# A helical minibinder against an AraC family regulator

The target was an AraC family transcriptional regulator from Pedobacter frigoris, possibly a single domain of it: MTMVAIEYMTIGSIPIKTGKIGVFEGAYLPPDLQTFLRLRDAIEQHFRVNRHPDYYLCTFGYTKKQMSALCRLYANKTLYELIQDRIHEEALKLLTQTTLSVAQVSYELGISSPSWFIKCFKKRTGMRPRQFRKNAGM

The starting design was a minibinder of 67 residues: NREEDKRLAAEIPTLIVKMLYNEASEEKARKTLSLIERIKDEELKRKARELFEAVMNEVRAREAARQ

The two are predicted to dock like this:
């Protein structure tokens, strides 16, 4: 029996069908919205290794201007900001759900400089990662 | 009619995604619901309602996590 592959993408954590637009094909999504959601899925899969926007520009075949317009339309952010937001979300998770040292968290995120990680984290949250972990009851 | 349903089907997911990945607001939520109720194709309306409710639950969960 030949399996029919069903293409899915997500809105947040909610899976939705993609494919031909029609009454029987599930939710109707504009093409540029589909691209944005696929971009977010790609960031989710690759943010630890491919943190530079150029990877995503090349992967999607978009110019810098096209990608900027897409990300501004749906998130009011640049592609770089979307990637950094995902990295920060993972940092919060690692700090609260593991006992990894701050340096180990930095390396897990693909950040070679723990001091740079600490500085950026403090800029975003107002406190150093060690302090954040202590406040979250770790 | 079908042309209006197509326009609504494009606009509604855009508003929903913006609430999730930009900032949500009561105004956007009310507008999104009003557009969903204008859909004439009942199956499409039901799917749009389901998506809206699932996303609003996700928005609330994200806001709670930001304490």
């Amino acid at each position: 029996m030949t399996m029919v592959a069903i293409e899915y993408m997500t809105i947040g954590s909610i899976p939705i069908k993609t494919g031909k637009i029609g009454v029987f094909e599930g939710a109707y999504l504009p093409p540029d919205l589909q691209t944005f959601l696929r971009l977010r899925d790609a960031i989710e899969q690759h943010f630890r290794v491919n943190r530079h926007p150029d990877y995503y520009l090349c992967t999607f075949g978009y110019t810098k201007k096209q990608m900027s317009a897409l990300c501004r339309l749906y998130a009011n952010k640049t592609l770089y900001e979307l990637i950094q937001d995902r990295i920060h979300e993972e940092a919060l998770k690692l700090l609260t759900q593991t006992t990894l040292s701050v340096a180990q968290v930095s390396y897990e995120l693909g950040i070679s400089s723990p001091s740079w990680f600490i500085k950026c984290f403090k800029k975003r949250t107002g406190m150093r990662p060690r302090q954040f972990r202590k406040n979250a009851g770790m | 009619n079908r042309e209006e349903d197509k326009r609504l089907a494009a606009e509604i997911p855009t508003l929903i995604v913006k609430m999730l990945y930009n900032e949500a607001s009561e105004e956007k939520a009310r507008k999104t619901l009003s557009l969903i109720e204008r859909i004439k194709d009942e199956e499409l309306k039901r799917k749009a309602r389901e998506l809206f409710e699932a996303v609003m639950n996700e928005v609330r969960a994200r806001e709670a996590a930001r304490q």

The site on the target was largely hydrophobic. It comprised strand residues I11, I14 and I16, a loop carrying I21, F24, Y28 and P30, and a helical region presenting L33, F36, L37, R40, L73, Y74 and A75. The binder approached it with helix 1, the following loop and helix 3. All structures and effects on binding described here were computed, and none was measured. Each trial was compared with the working design, the best found up to that point.

## Helix 1 and the adjoining loop

Trial 1 made the swaps A9→W/Y21→A in helix 1. Binder A9 had rested against target Y28, while binder Y21 lay on target F36 and R40 and hydrogen-bonded to the backbone of target G12. The variant ranked far worse, and the model could not place it reliably. Losing a large aromatic contact or crowding target Y28 could each account for this.

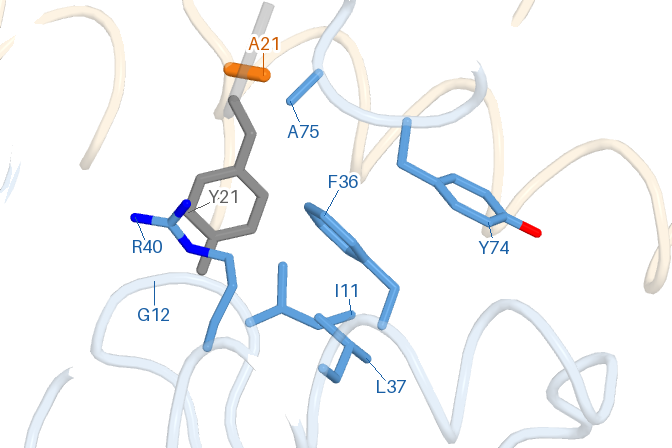
Y21→A, laid onto the earlier pose near target G12, F36 and R40, with the old side chain gray, the new one orange and target residues blue. The close-ups each come from a single predicted structure, whose polar contacts are dashed; the discussion ignores those that don't recur across predictions.

Trial 2 tested Y21→F alone, keeping the ring that met target F36 and R40 but removing its hydroxyl. This was predicted to impair binding and gave no dependable pose. In this setting, the hydrogen bond to target G12 may have helped to position the helix.

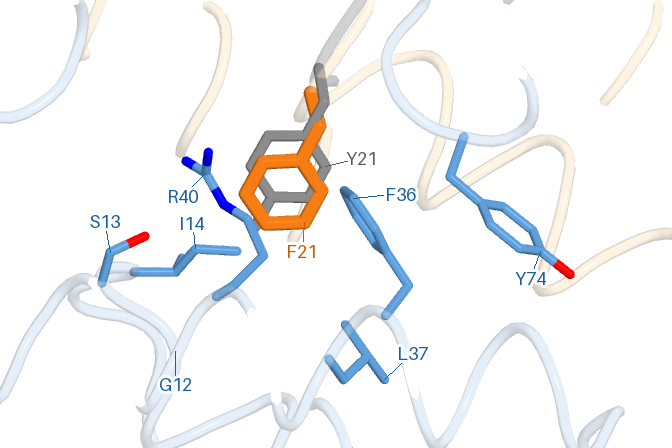
Y21→F beside target G12, F36 and R40.

Trial 3 introduced N22→F in the binder's loop, where the asparagine had touched target A75. The swap was computed to be strongly unfavorable. The binding mode became uncertain, perhaps because a rigid ring was too bulky for this turn.

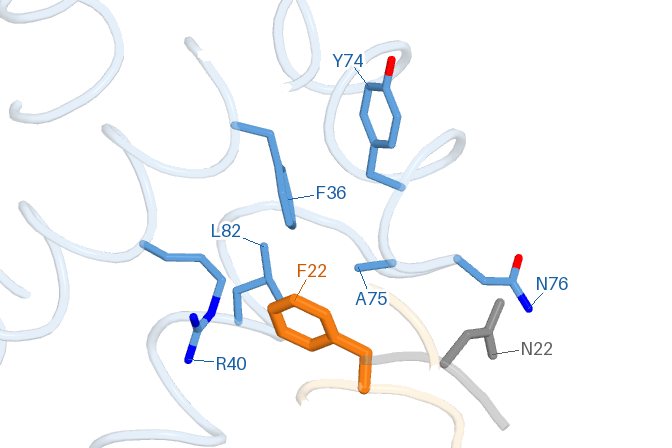
N22→F near target Y74, A75 and N76.

Trial 4 combined K18→W/K47→S. Binder K18 had lain along target L73 and Y74, whereas K47, in helix 3, only grazed target V23. The pair ranked much lower, with no trustworthy pose. Replacing the more engaged, flexible lysine with an indole seemed the likelier cause, although neither swap was tested alone.

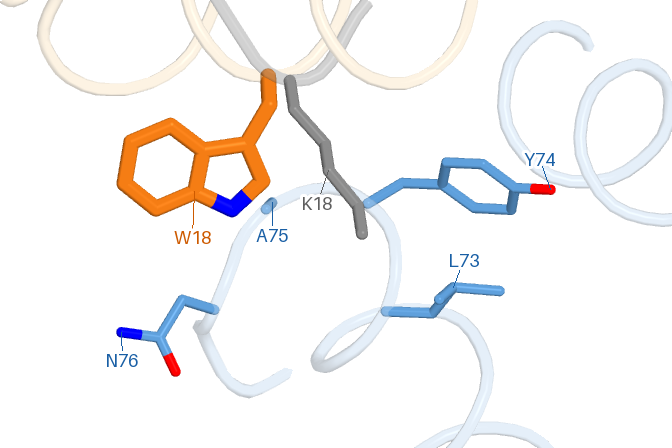
K18→W next to target L73 and Y74.

In trial 5, T14→I changed a helix 1 residue that sat against target Y74. By the model, the variant was much less likely to bind. No clear pose emerged, but the result suggested little room there for a larger nonpolar side chain.

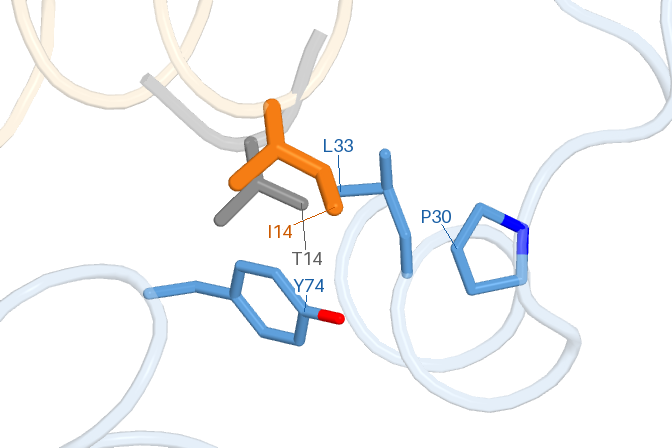
T14→I among target P30, L33 and Y74.

Trial 6 applied P13→S/T14→S/Y21→F/N22→G to the starting design. The old residues had contacted, respectively, target L29; Y74; G12, F36 and R40; and A75. The combination ranked better and became the working design. Binder S13 now met target F24, as did binder A9, and S14 made only light contact with target P30, L33 and Y74. Binder F21 lay among target M9, I11, F36, R40 and A75, while binder G22 formed a backbone-to-backbone hydrogen bond with target Y74. Contacts from binder V17 to target I11 and from binder A54 to target I14 were lost.

Smaller neighbors may have let helix 1 settle so that the phenyl ring found a nonpolar seat, which would explain why Y21→F had fared differently alone. No single swap could be credited.

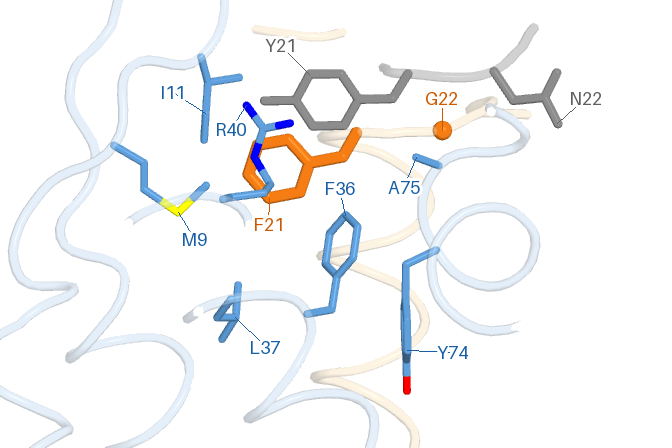
Y21→F/N22→G with target I11, F36, R40, Y74 and A75.

## Helix 3 and the face of helix 1

Trial 7 made A10→L/K47→Y/L51→I/E58→F. Binder A10 had touched target P30. In helix 3, K47 had no consistent partner, L51 lay on target I21 and F24, and E58 met target I11 and I14 and hydrogen-bonded to the target G12 backbone. The variant ranked lower and bound in a different modelled pose. L10 lost steady contact, Y47 reached target K20, I21, F24 and L37, I51 met target F24 and L37, and F58 moved to target L73 and Y74. The added hydrophobic surface apparently favored another, poorer arrangement.

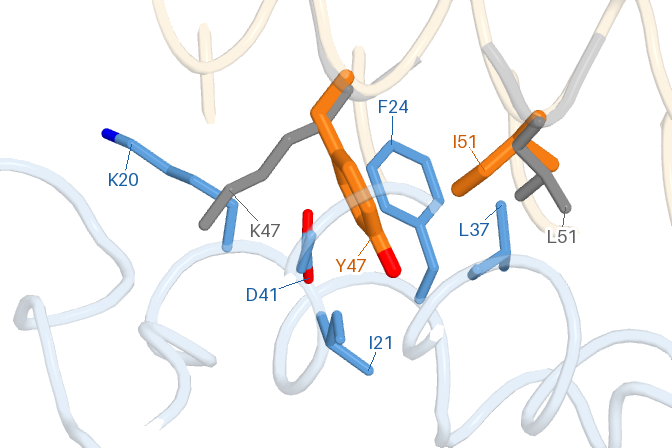
K47→Y/L51→I near target K20, I21, F24 and L37, with the old binder laid onto the new pose.

Trial 8 paired S14→F/E23→Q. Binder S14 had brushed target P30, L33 and Y74, and the loop residue E23 had brushed target N76. The swaps were predicted to impair binding severely. Q23 remained marginal, while F14 pressed against target L73 and Y74. Binder A10 lost target P30, and binder K18 exchanged its packing on target L73 for a hydrogen bond to that residue's backbone. The ring probably displaced helix 1, consistent with the earlier result for isoleucine at position 14.

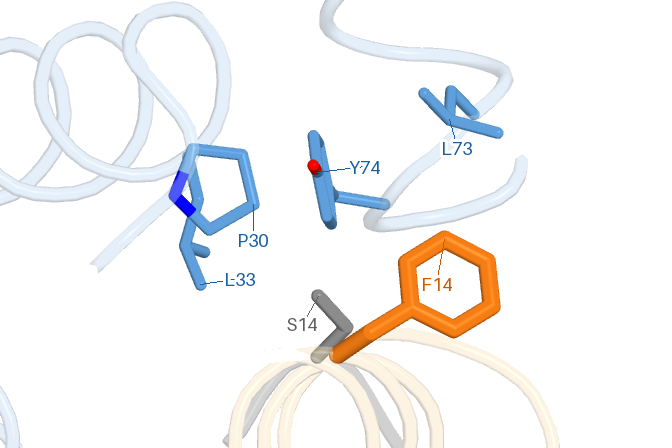
S14→F among target P30, L33, L73 and Y74.

Trial 9 was the single swap V17→A, at a helix 1 position that contacted target I21, L33, F36 and Y74. It was computed to be favorable and was carried forward. Alanine retained only target L33 and Y74, but binder F21 gained target L37. Trimming the branched valine plausibly let the neighboring ring seat more fully, and alanine also suits a helix better.

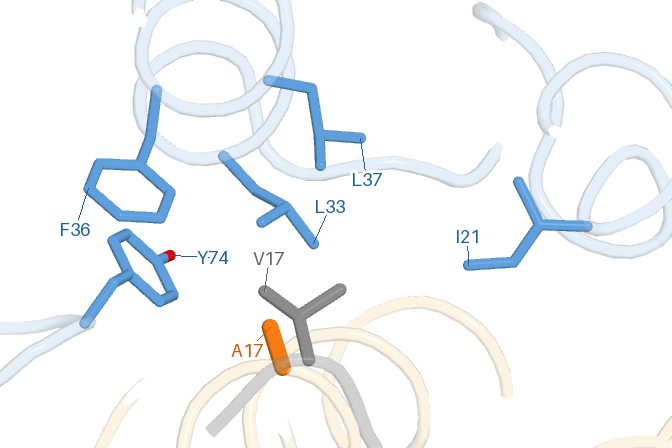
V17→A surrounded by target I21, L33, F36, L37 and Y74.

Trial 10 altered helix 1 with A9→K/A17→M/K18→E/L20→F. Binder A9 had touched target F24 and Y28, A17 target L33 and Y74, K18 target L73 and Y74, and L20 target I11. The design ranked far worse and could not be positioned with confidence. Three contact residues had grown and another had reversed its charge, so crowding was a plausible but unproven cause.

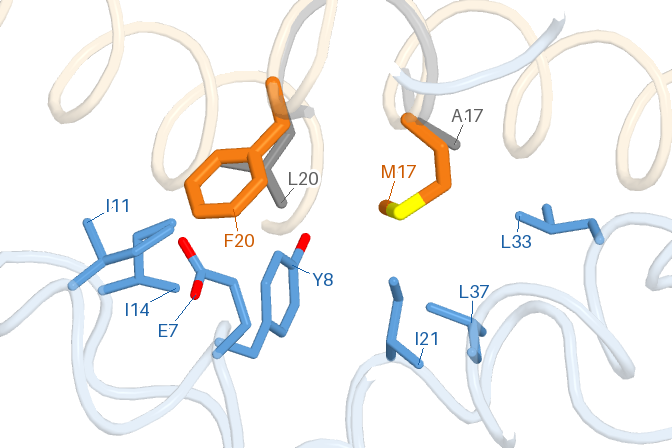
L20→F/A17→M, laid onto the earlier pose near target I11, I14, I21 and L33.

Trial 11 introduced F21→M/A48→L. The binder's phenylalanine had lain against target F36, L37, R40 and A75, while A48 in helix 3 skimmed target V23 and F24. The model made this variant much less likely to bind and found no reliable pose. Flexible methionine may have been a poor substitute for a flat ring, though the larger leucine could also have interfered.

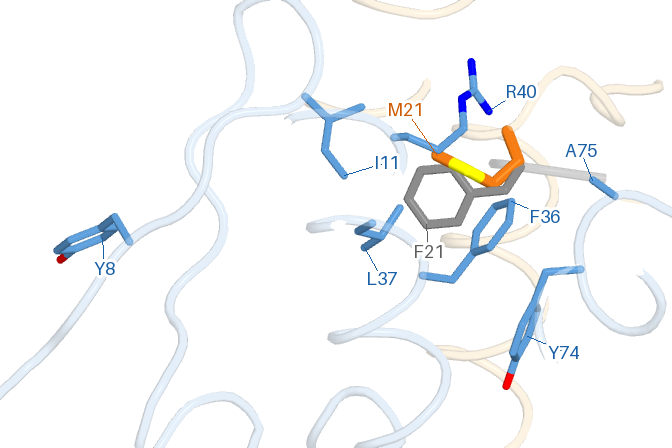
F21→M among target F36, L37, R40 and A75.

## The edges of the interface

Trial 12 made K6→E/A10→S early in helix 1, where binder K6 had met target Y28 and binder A10 had met target P30. The pair ranked higher and became the working design. E6 still lay against target Y28, and S10 only lightly touched target Y28 and P30. These contacts did not explain the gain, and the two contributions could not be separated.

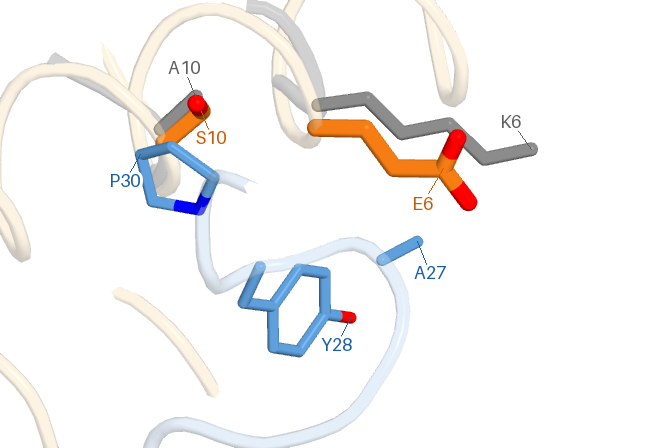
A10→S/K6→E beside target A27, Y28 and P30.

Trial 13 combined I16→F/L44→Y. Binder I16 in helix 1 had grazed target I21 and F24, and L44 in helix 3 had covered target F24 and Y28. The result was computed to be unfavorable. F16 found no stable partner, Y44 met target A27 instead, and binder A9 lost target Y28. Leucine seemed to fit the target's two aromatic rings better, although the swap at position 16 may have contributed.

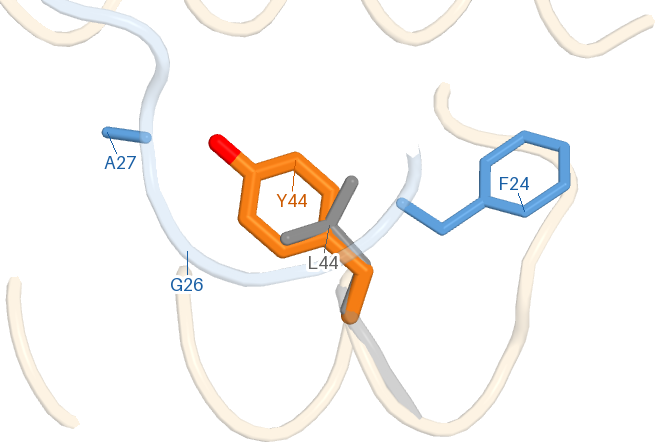
L44→Y near target F24, G26 and A27, with the old binder laid onto the new pose.

In trial 14, G22→R replaced the binder's loop glycine, whose backbone hydrogen-bonded to that of target Y74. The variant ranked worse. Arginine touched target Y74, A75 and N76 and hydrogen-bonded to the target L73 backbone, but the original bond was gone. As with phenylalanine at this position, a large side chain probably hindered the loop's close approach.

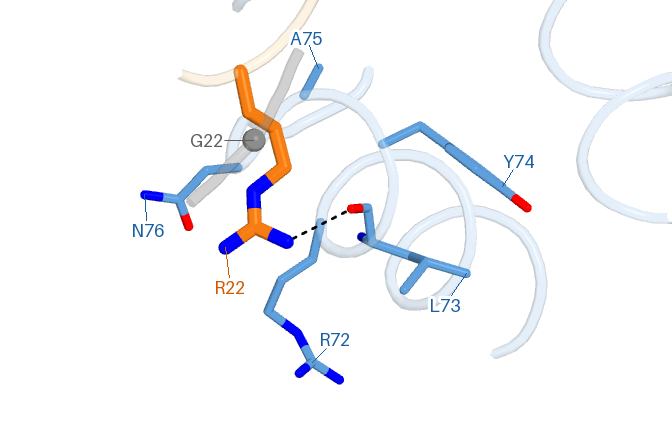
G22→R beside target L73, Y74, A75 and N76.

Trial 15 tested R62→Q in helix 3, at a residue that only just reached target I11. Predicted binding was essentially unchanged, and the swap was not kept. Glutamine made the same faint contact. Binder R62 had been near the like-charged target R40 in the starting design, but its charge seemed unimportant in the working design.

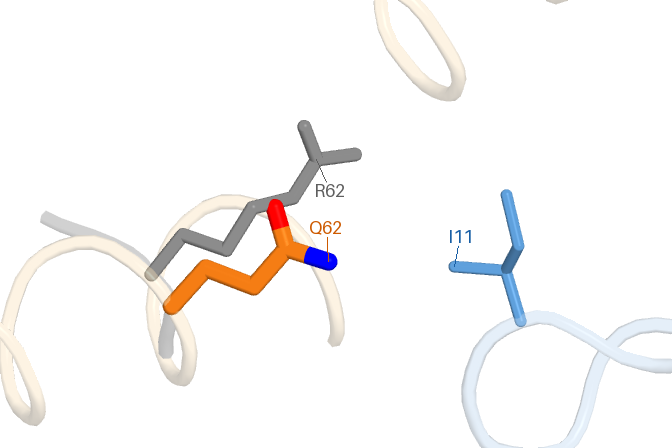
R62→Q near target I11.

## Binder position 21 and its surroundings

Trial 16 made E6→D/F21→M. Binder E6 had rested on target Y28, and F21 was by then enclosed by target I11, I16, I21, F36, L37, R40 and A75. The design ranked far lower, without a credible pose. Loss of the ring was again suspect, though the shorter aspartate might also have weakened the contact with target Y28.

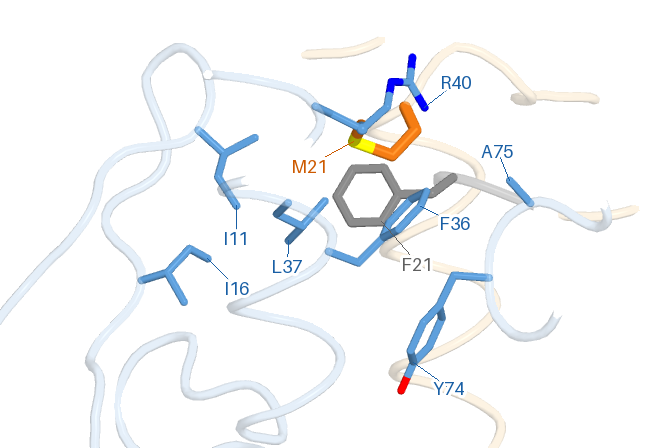
F21→M within target I11, I16, F36, L37, R40 and A75.

Trial 17 applied E6→V/A17→L/L20→N/K47→Y. These binder residues had contacted, in order, target Y28; L33 and Y74; I11 and I14; and V23. The combination was computed to be highly unfavorable, and its placement was uncertain. Leucine restored bulk at position 17 and asparagine put a polar group against two isoleucines, either of which could have been costly.

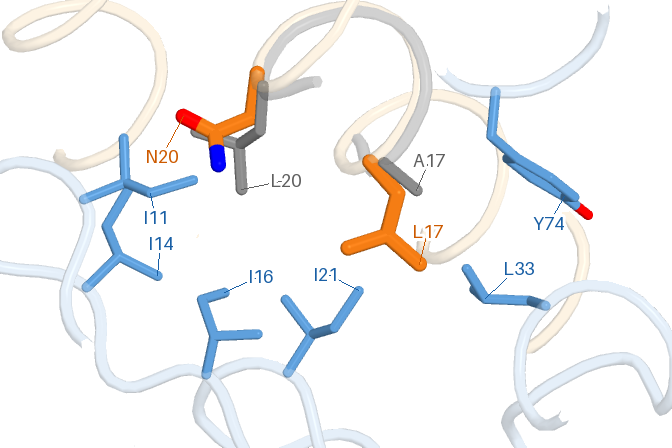
A17→L/L20→N, laid onto the earlier pose near target I11, I14, L33 and Y74.

Trial 18 paired F21→M/E23→Y, changing the binder ring enclosed by target F36, L37, R40 and their neighbors, together with a loop residue that skirted target N76. It was predicted to impair binding greatly and yielded no convincing pose. Methionine at position 21 was never tested alone, but its poor showing with three different partner swaps implicated the loss of phenylalanine.

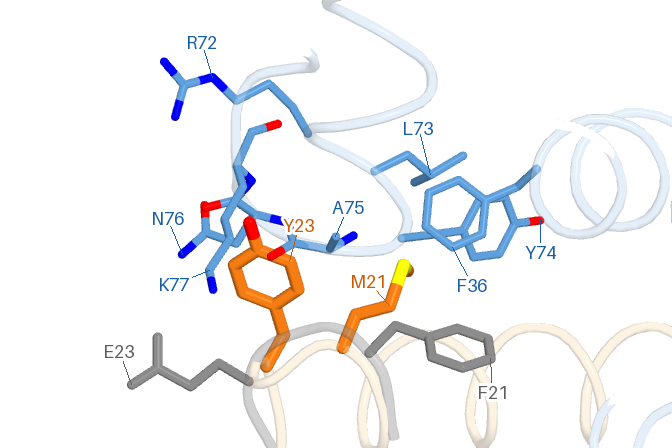
F21→M/E23→Y, laid onto the earlier pose near target F36, Y74, A75 and N76.

## The complex as a whole

The best design overall was that of trial 12: NREEDERLASEISSLIAKMLFGEASEEKARKTLSLIERIKDEELKRKARELFEAVMNEVRAREAARQ

It carried K6→E/A10→S/P13→S/T14→S/V17→A/Y21→F/N22→G, ranked far better than the starting design and had a confidently predicted interface.

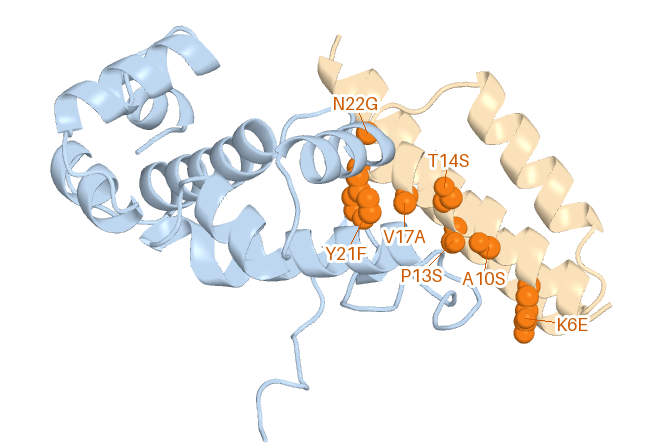
The final complex, with the target pale blue, the binder pale orange and side chains that differ from the start as orange spheres.

The predictions favored a binder anchored by phenylalanine at position 21, in the largely nonpolar pocket around target I11, F36, L37 and R40, with small residues nearby. These were alanine at 17 against target L33 and Y74, serine at 14, and glycine at 22 for a backbone hydrogen bond to target Y74. Binder S13 touched target F24 and hydrogen-bonded to the target Y28 backbone, while the flexible K18 lay along target L73 and Y74.

Aliphatic side chains supplied much of the rest, although none was tested alone. Binder A9, I12, L44 and L51 gathered around target F24, with A9, L44 and E6 also meeting target Y28. Binder L20, A54, V55 and E58 covered target I11 and I14.

The predictions argued against bulk at binder positions 14, 17 and 22, against methionine at 21 and, less certainly, against added aromatic rings on helix 3. In the model, this target preferred one well-seated ring and a closely approaching helix to larger side chains across the interface.